The starting design is a helical minibinder of 84 residues, set against a bacterial response regulator.

Target sequence: MSRILVIDDDIQIQELLREVLETAGHEVTTTGDARRGLALFREAPFSLVITDILMPSKEGLETIQELRREAPDVKIVAISAGFHWAGFDVLELAKRVGATSILQKPFDIPTLLRTVEDVLRA

Starting design: SKAIDDLERAVDNADVEKIKEASFELYEEYLRMSEEEEDGEKAKENFTIALIPKAFRLMFSSASEEELEDLLEMARELVKALRQ

Structure prediction before any mutation:
Amino acid sequence: MSRILVIDDDIQIQELLREVLETAGHEVTTTGDARRGLALFREAPFSLVITDILMPSKEGLETIQELRREAPDVKIVAISAGFHWAGFDVLELAKRVGATSILQKPFDIPTLLRTVEDVLRA
Amino acid sequence: SKAIDDLERAVDNADVEKIKEASFELYEEYLRMSEEEEDGEKAKENFTIALIPKAFRLMFSSASEEELEDLLEMARELVKALRQ
């Protein structure tokens, strides 16, 4: 049982993650706004943050770095449709910025649950 | 190409503050290209490319001495890719 914050402006992703993770016994809070997500984290810290890095607000990578700076031990899963350009992998760059693990869209439920279990056990 | 020239020069000098500045200039340039692009697919491509220098600025802002040599090599590869 862990408290999980989901930051993703896609309502369908928010609903999917809430349904799957709550069924697995976690407490899930969702938001579509990175600044709101940071405020929620500061009010009551979470064990895991799952955040999309390709949000239209352009704040995904900065959110990861700020979370890591404020809470060095927080677990962070960065999600996104993958993007590779000229040998650069944006999801791998998110790990260098501070994400604990990555999850590429599209993903299936077993992969989501395994990813979450792995980072929470670390 | 001014932002690319600035990045190359900063990387050649291992000047972290100048690398961060040039990376931000590149991010803004590609973001502006994305906002001005009428073709939605090309606009998305420019936006996603902008994320790479954005990540570089963030990585260089927190780099340890051990990480710096690796990051400099990655930045050289970015310059090479942008000049194609």

The binder lies on the target mainly through helix 3, with help from helices 2 and 4. Its Thr48, Ile49, Ile52, Phe56, Leu78 and Leu82 meet an aromatic target loop carrying Phe83, Trp85 and Phe88, while its Ala55, Leu58 and Met59 rest on neighbouring target helices. Binder Lys54 and Asp70 form salt bridges with target Glu62 and Arg96, respectively.

All structures and binding effects here are computed, and none has been tested by experiment. Each variant edits the running best, initially the starting design, and is compared with it.

## Variant 1

What follows from I52F in helix 3, with M74E and E77L in helix 4?

The modelled interface deteriorates sharply, and no reliable pose emerges. Binder Ile52 normally sits among the target's Trp85, Phe88 and Leu93, binder Met74 lies against target Arg96, and binder Glu77 only grazes target Phe88. A rigid ring may crowd position 52, but any of the edits could be responsible.

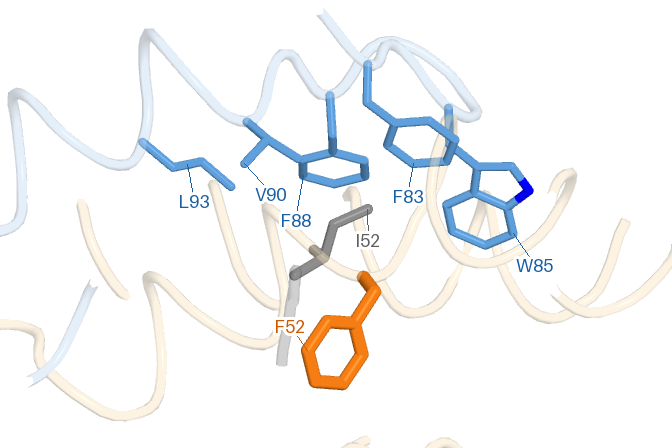
I52F laid onto the earlier pose near target Trp85, Phe88 and Leu93, with the old side chain gray, the new one orange and target residues blue. Dashes in these pictures mark polar contacts in a single prediction; the discussion ignores those that don't recur across predictions.

## Variant 2

How do I49A, L78S and L82H fare together?

The modelled interface deteriorates greatly. Binder Ala49 keeps target Trp85 but loses Phe83, and binder Ile52 loses target Leu93. In helix 4, Ser78 and His82 still touch the target's Phe88 and Trp85, respectively. Smaller or more polar side chains probably cover these rings less well, though no edit is isolated.

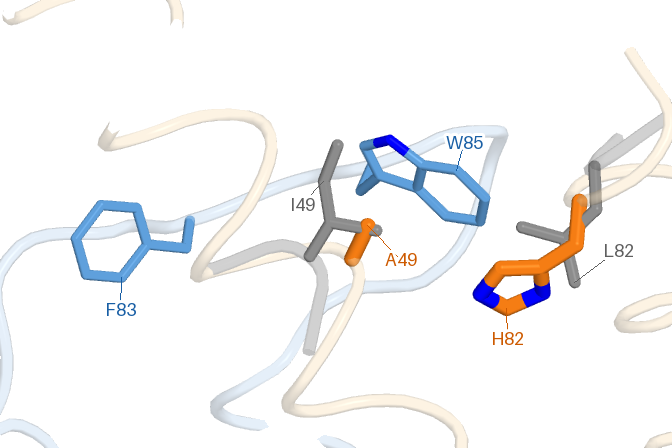
I49A and L82H beside target Phe83 and Trp85.

## Variant 3

What do F47W, T48L and M74W bring?

The modelled interface is essentially unchanged. Binder Trp47 trades target Lys58 for Leu54, Met55 and Pro56. Binder Leu48 adds target Leu54, and binder Trp74 adds target Phe88 and Leu93. However, the binder's Leu31 and Leu51 lose their packing, and its Lys54 loses a hydrogen bond. Gains and losses may cancel.

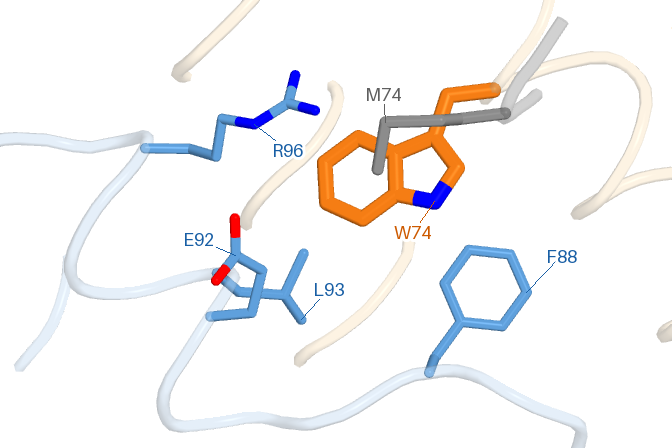
M74W beside target Phe88, Glu92, Leu93 and Arg96.

## Variant 4

Does D70E in helix 4 make a difference?

The modelled interface holds level. Glutamate makes the same salt bridge to target Arg96 as aspartate, so either length of acid appears to serve.

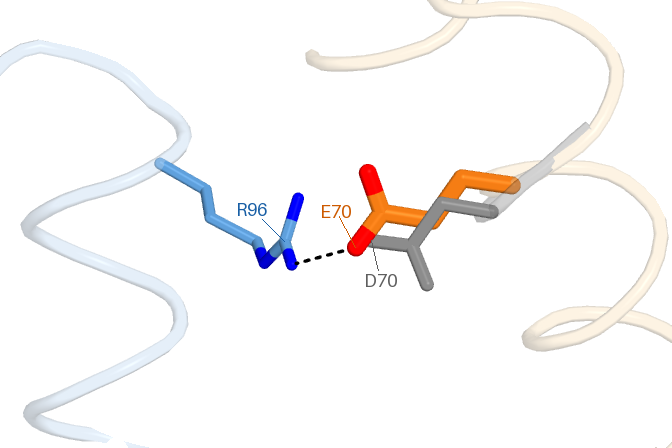
D70E beside target Arg96.

## Variant 5

What happens with L58A, L71A and L82W?

The modelled interface deteriorates markedly. Binder Leu58 spans the target's Leu61, Glu62, Gln65 and Val97, whereas alanine keeps only Val97 and the backbone hydrogen bond to Gln65. Binder Ala71 loses a faint touch on target Arg96, and binder Trp82 stays on target Trp85. The binder's Leu31, Phe47 and Met59 also lose contacts. A hollow at position 58 is one plausible cause.

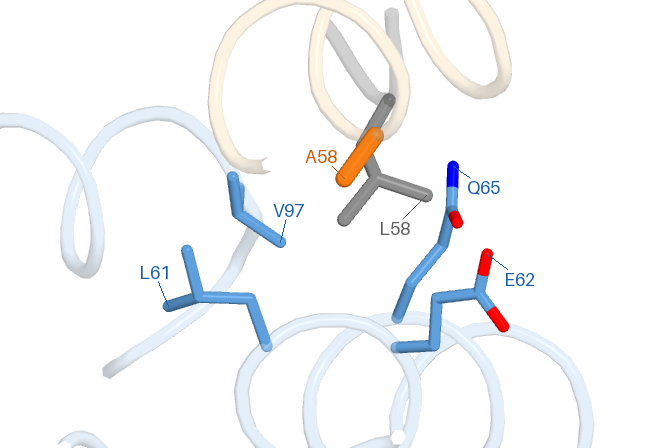
L58A among target Leu61, Glu62, Gln65 and Val97.

## Variant 6

What does L78H do alone?

It causes the modelled interface to deteriorate severely. Histidine keeps target Phe88 and even adds Trp85, while binder Phe47 loses target Lys58. Touching more residues need not help: a polar ring probably suits this hydrophobic spot less well than leucine, consistent with the serine in variant 2.

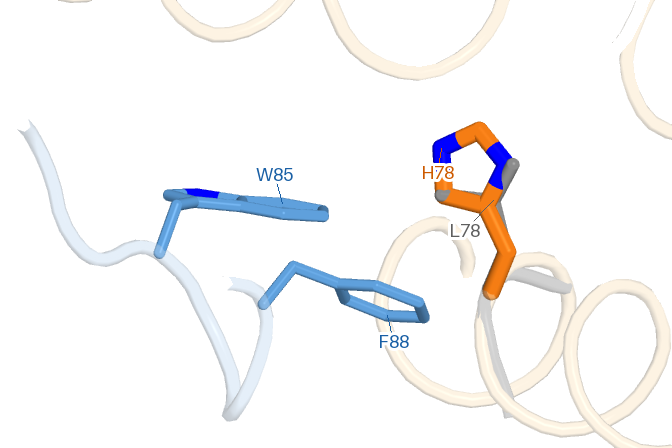
L78H beside target Trp85 and Phe88.

## Variant 7

How does L58V compare with the running best?

The modelled interface deteriorates. Valine retains the target's Gln65 and Val97 but no longer reaches its Leu61 or Glu62, and binder Phe47 again loses target Lys58. As with alanine, a shorter side chain seems to underfill the site.

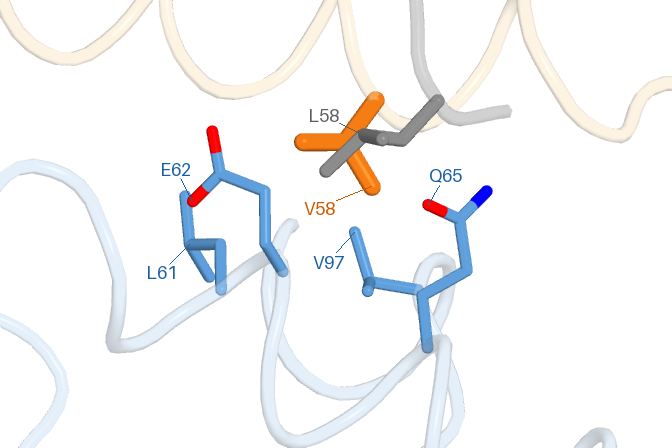
L58V among target Leu61, Glu62, Gln65 and Val97.

## Variant 8

What is the effect of F56K in helix 3?

The modelled interface deteriorates drastically, leaving no trustworthy pose. The edit replaces a ring lying against target Phe88 with a flexible, charged chain, which likely removes useful hydrophobic packing.

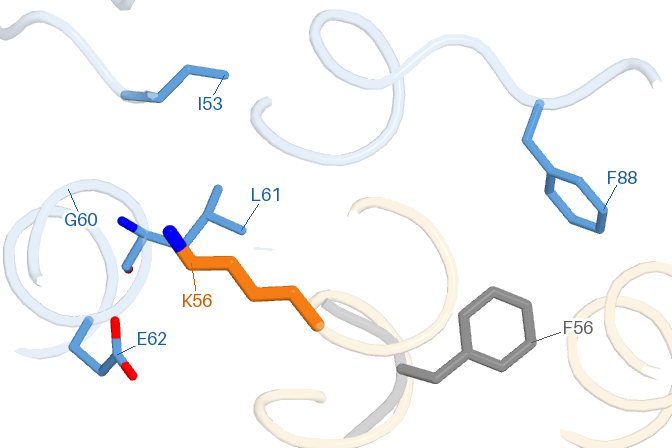
F56K laid onto the earlier pose, with target Ile53, Gly60, Leu61, Glu62 and Phe88.

## Variant 9

And R57F, one residue along?

The modelled interface stays much the same. Neither side chain touches the target consistently, so the ring has no evident partner there.

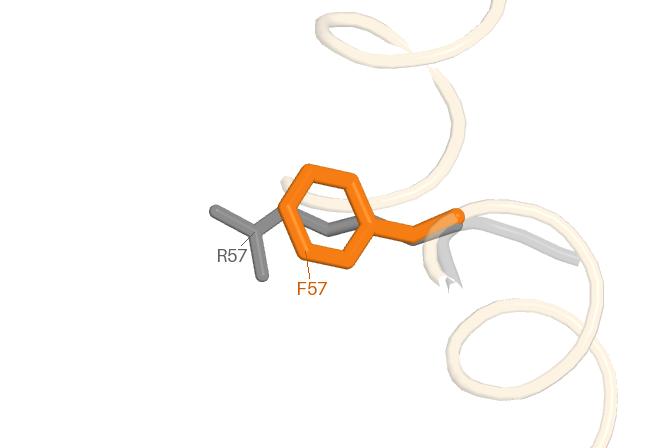
R57F, with no target residue close enough to draw.

## Variant 10

What comes of A55E in helix 3?

The modelled interface deteriorates steeply, and the binder's placement becomes uncertain. The original alanine rests on target Leu93. Glutamate probably brings both excess bulk and an unpaired charge to a snug, nonpolar spot.

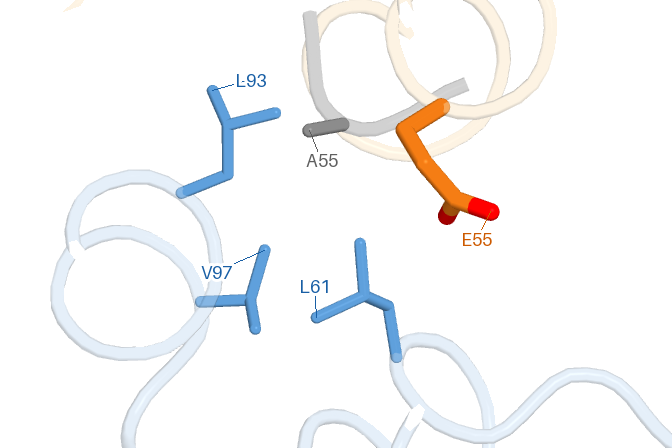
A55E near target Leu61, Leu93 and Val97.

## Variant 11

How does S62D in helix 3 turn out?

The modelled interface improves, and this variant becomes the running best. Serine only brushes target Gln65, whereas aspartate hydrogen-bonds to it and forms a salt bridge with target Arg69. Here the new charge has a partner, which likely explains the gain. Binder Glu45 also comes to lie against target Trp85.

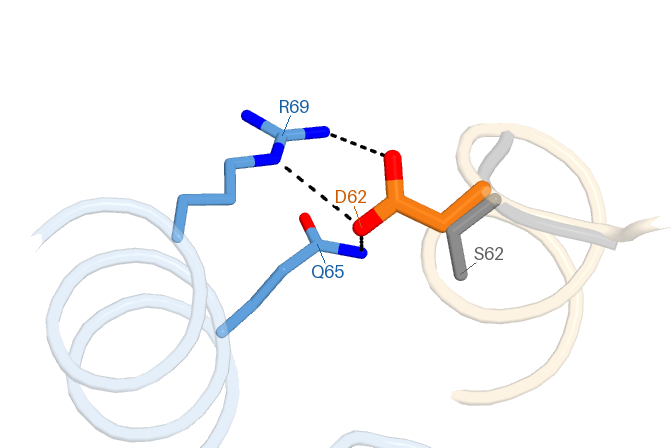
S62D beside target Gln65 and Arg69.

## Variant 12

What happens when E45R, F47L and D70E are added?

The modelled interface improves, and all three edits join S62D in the running best. Binder Arg45 only skims target Trp85. Binder Leu47 packs against target Leu54, as the phenylalanine does in variant 11, and binder Glu70 keeps the bridge to target Arg96. Nearby, binder Lys44 gains a hydrogen bond to the backbone of target Gly82, and binder Thr48 reaches target His84. Better seating against this loop may be the reason, but no single edit can be credited.

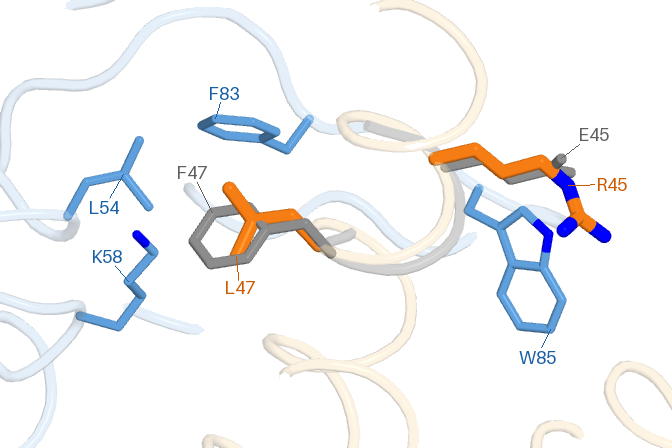
F47L and E45R near target Leu54, Lys58, Phe83 and Trp85.

## Variant 13

Where do S23T, D39P and K44R lead?

The modelled interface deteriorates heavily, with no dependable pose. Binder Ser23 in helix 2 and Asp39 in a loop have no lasting target contacts, while binder Lys44 engages target Gly82 and Phe83. Arginine might disturb that fit, or proline might distort the binder's loop.

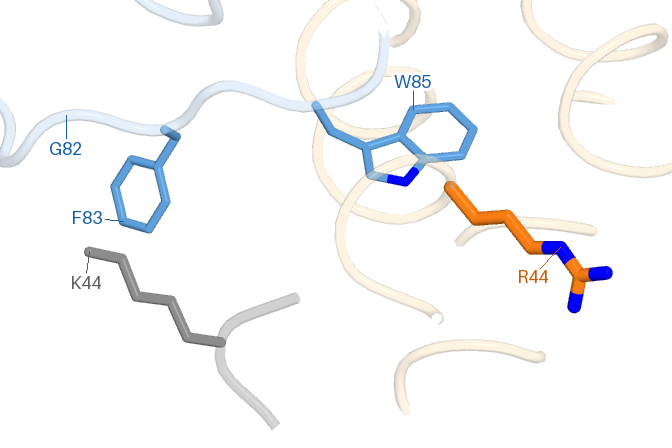
K44R laid onto the earlier pose near target Gly82, Phe83 and Trp85.

## Variant 14

What results from A55Y, F56I and E77Q?

The modelled interface deteriorates by a wide margin. Binder Tyr55 reaches the target's Arg96 and Val97 as well as Leu93. Binder Ile56 loses target Phe88, which the binder's Gln77 and Met74 now touch. Contacts shift along the target loop too, with the binder's Lys44 letting go. Bulk at 55 and a missing ring at 56 are both suspects, consistent with variants 10 and 8.

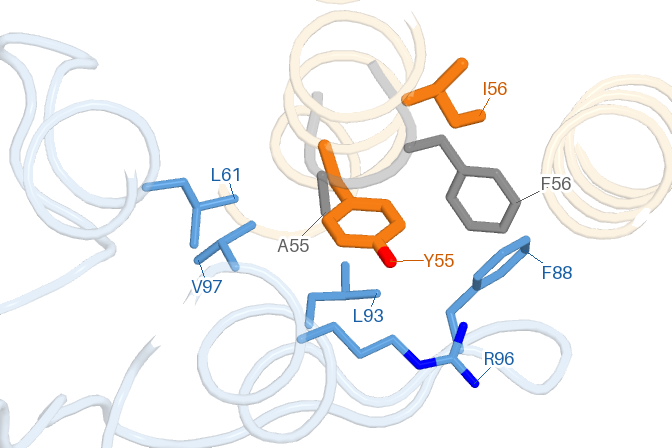
A55Y and F56I near target Leu61, Phe88, Leu93, Arg96 and Val97.

## Variant 15

How does the design respond to L31N, R45E and D62E?

The modelled interface deteriorates sharply, and the pose is unresolved. Binder Leu31 in helix 2, which packs against target Lys58, turns polar, and position 45 reverts to glutamate. The acid at binder position 62 lengthens, possibly spoiling its fit to target Gln65 and Arg69. These effects cannot be separated.

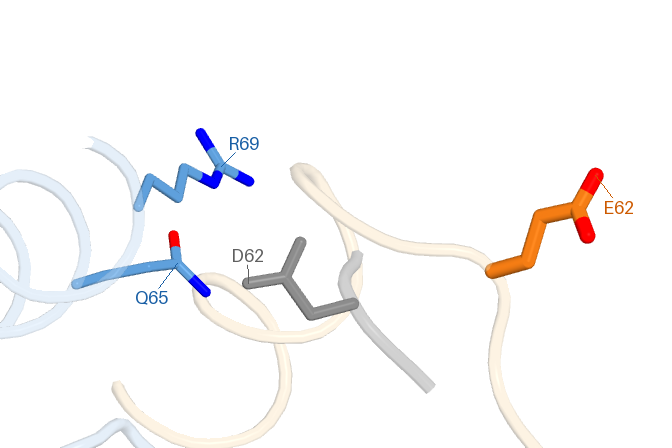
D62E laid onto the earlier pose beside target Gln65 and Arg69.

## Variant 16

What does R57S change?

The modelled interface deteriorates, although neither residue holds a target contact. The binder's Ile49 and Leu51 gain packing, but its Lys44 loses target Gly82 and Phe83, and its Thr48 loses target His84. Since phenylalanine is tolerated here, a large side chain may support the binder's own structure, but the contacts do not establish a cause.

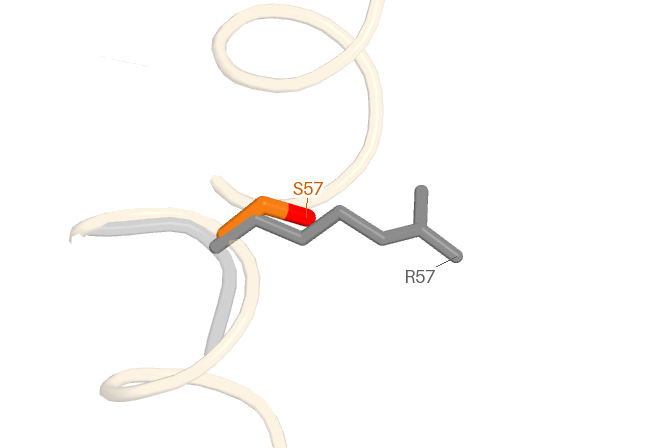
R57S, with no target residue near enough to show.

## Variant 17

What about I52M, L58H and S61D, all in helix 3?

The modelled interface deteriorates greatly, and no convincing pose remains. The edits alter two central hydrophobic residues and replace binder Ser61, which hydrogen-bonds to target Gln65 and Arg69. Histidine may be too polar for the site beside target Leu61 and Val97, though its share is unknown.

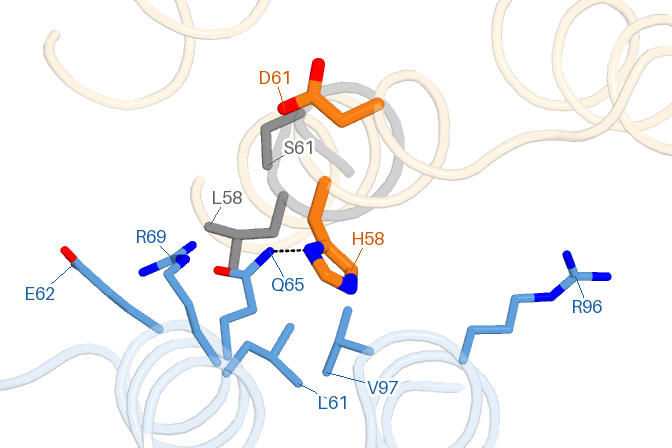
L58H and S61D near target Leu61, Glu62, Gln65, Arg69 and Val97.

## Variant 18

How does L51Q in helix 3 play out?

The modelled interface deteriorates. In the running best, leucine touches the target's Leu54, Phe83 and Val90, while glutamine keeps only Leu54. The binder's Thr48 and Ile49 shift their packing, and its Lys44 leaves the target loop. A polar amide seems poorly matched to this hydrophobic cluster.

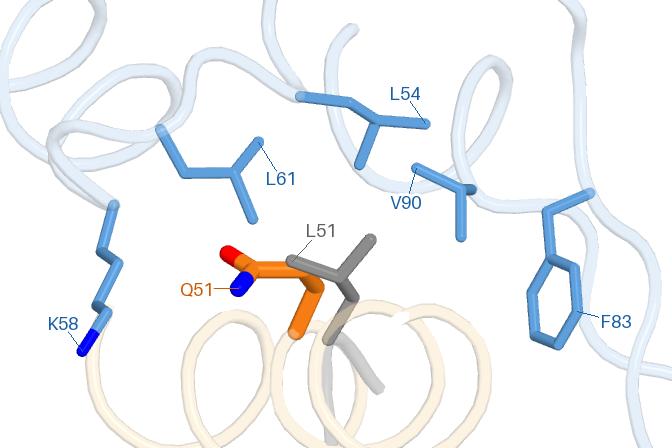
L51Q among target Leu54, Leu61, Phe83 and Val90.

## Variant 19

Does A3K in helix 1 matter?

The modelled interface shows no real change, and the edit is not kept. Neither residue engages the target, though binder Lys54 loses its packing against target Glu62.

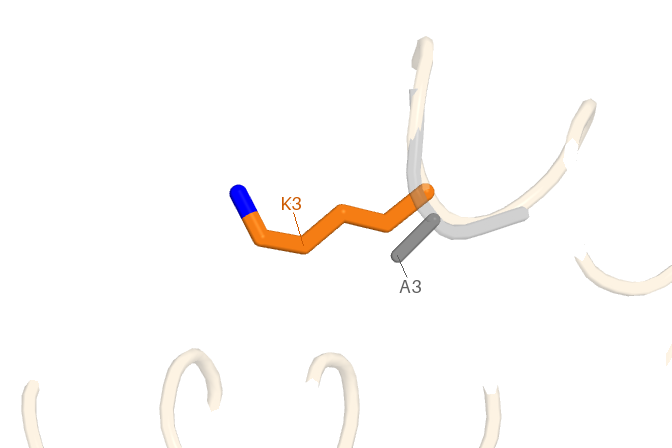
A3K, with no target residue within drawing range.

## What the target wants

The overall best is variant 12, carrying E45R, F47L, S62D and D70E. Its interface is confidently modelled and greatly improved over the start.

Final design: SKAIDDLERAVDNADVEKIKEASFELYEEYLRMSEEEEDGEKAKRNLTIALIPKAFRLMFSDASEEELEELLEMARELVKALRQ

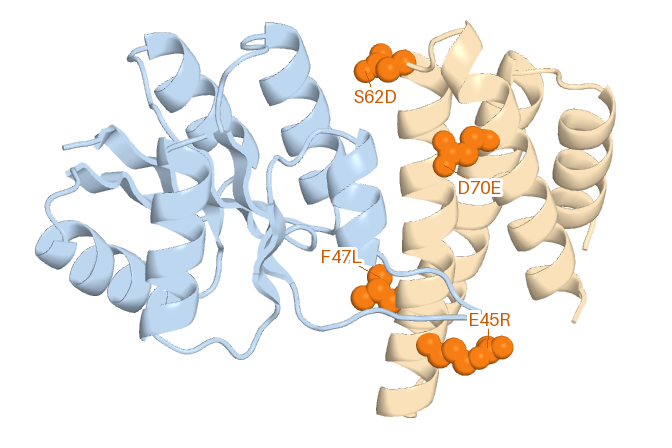
The final complex, with the target pale blue, the binder pale orange and side chains that differ from the start as orange spheres.

The predictions favor a hydrophobic binder face against the target's aromatic loop and adjacent helices. On the binder, that means leucine at 51, 58 and 78, phenylalanine at 56 and a small alanine at 55. Ile49, Ile52 and Leu82 complete this face, though they are edited only in combinations.

Around it, the models favor polar binder residues with partners: Asp62 for target Gln65 and Arg69, either acid at 70 for target Arg96, Lys54 for target Glu62, and Lys44 for the backbone of target Gly82.

They disfavor charged or polar side chains on the hydrophobic face, a shorter residue at 58, added bulk at 55 and serine at 57. Extra contacts alone are no guide to predicted binding, because the chemistry must also match.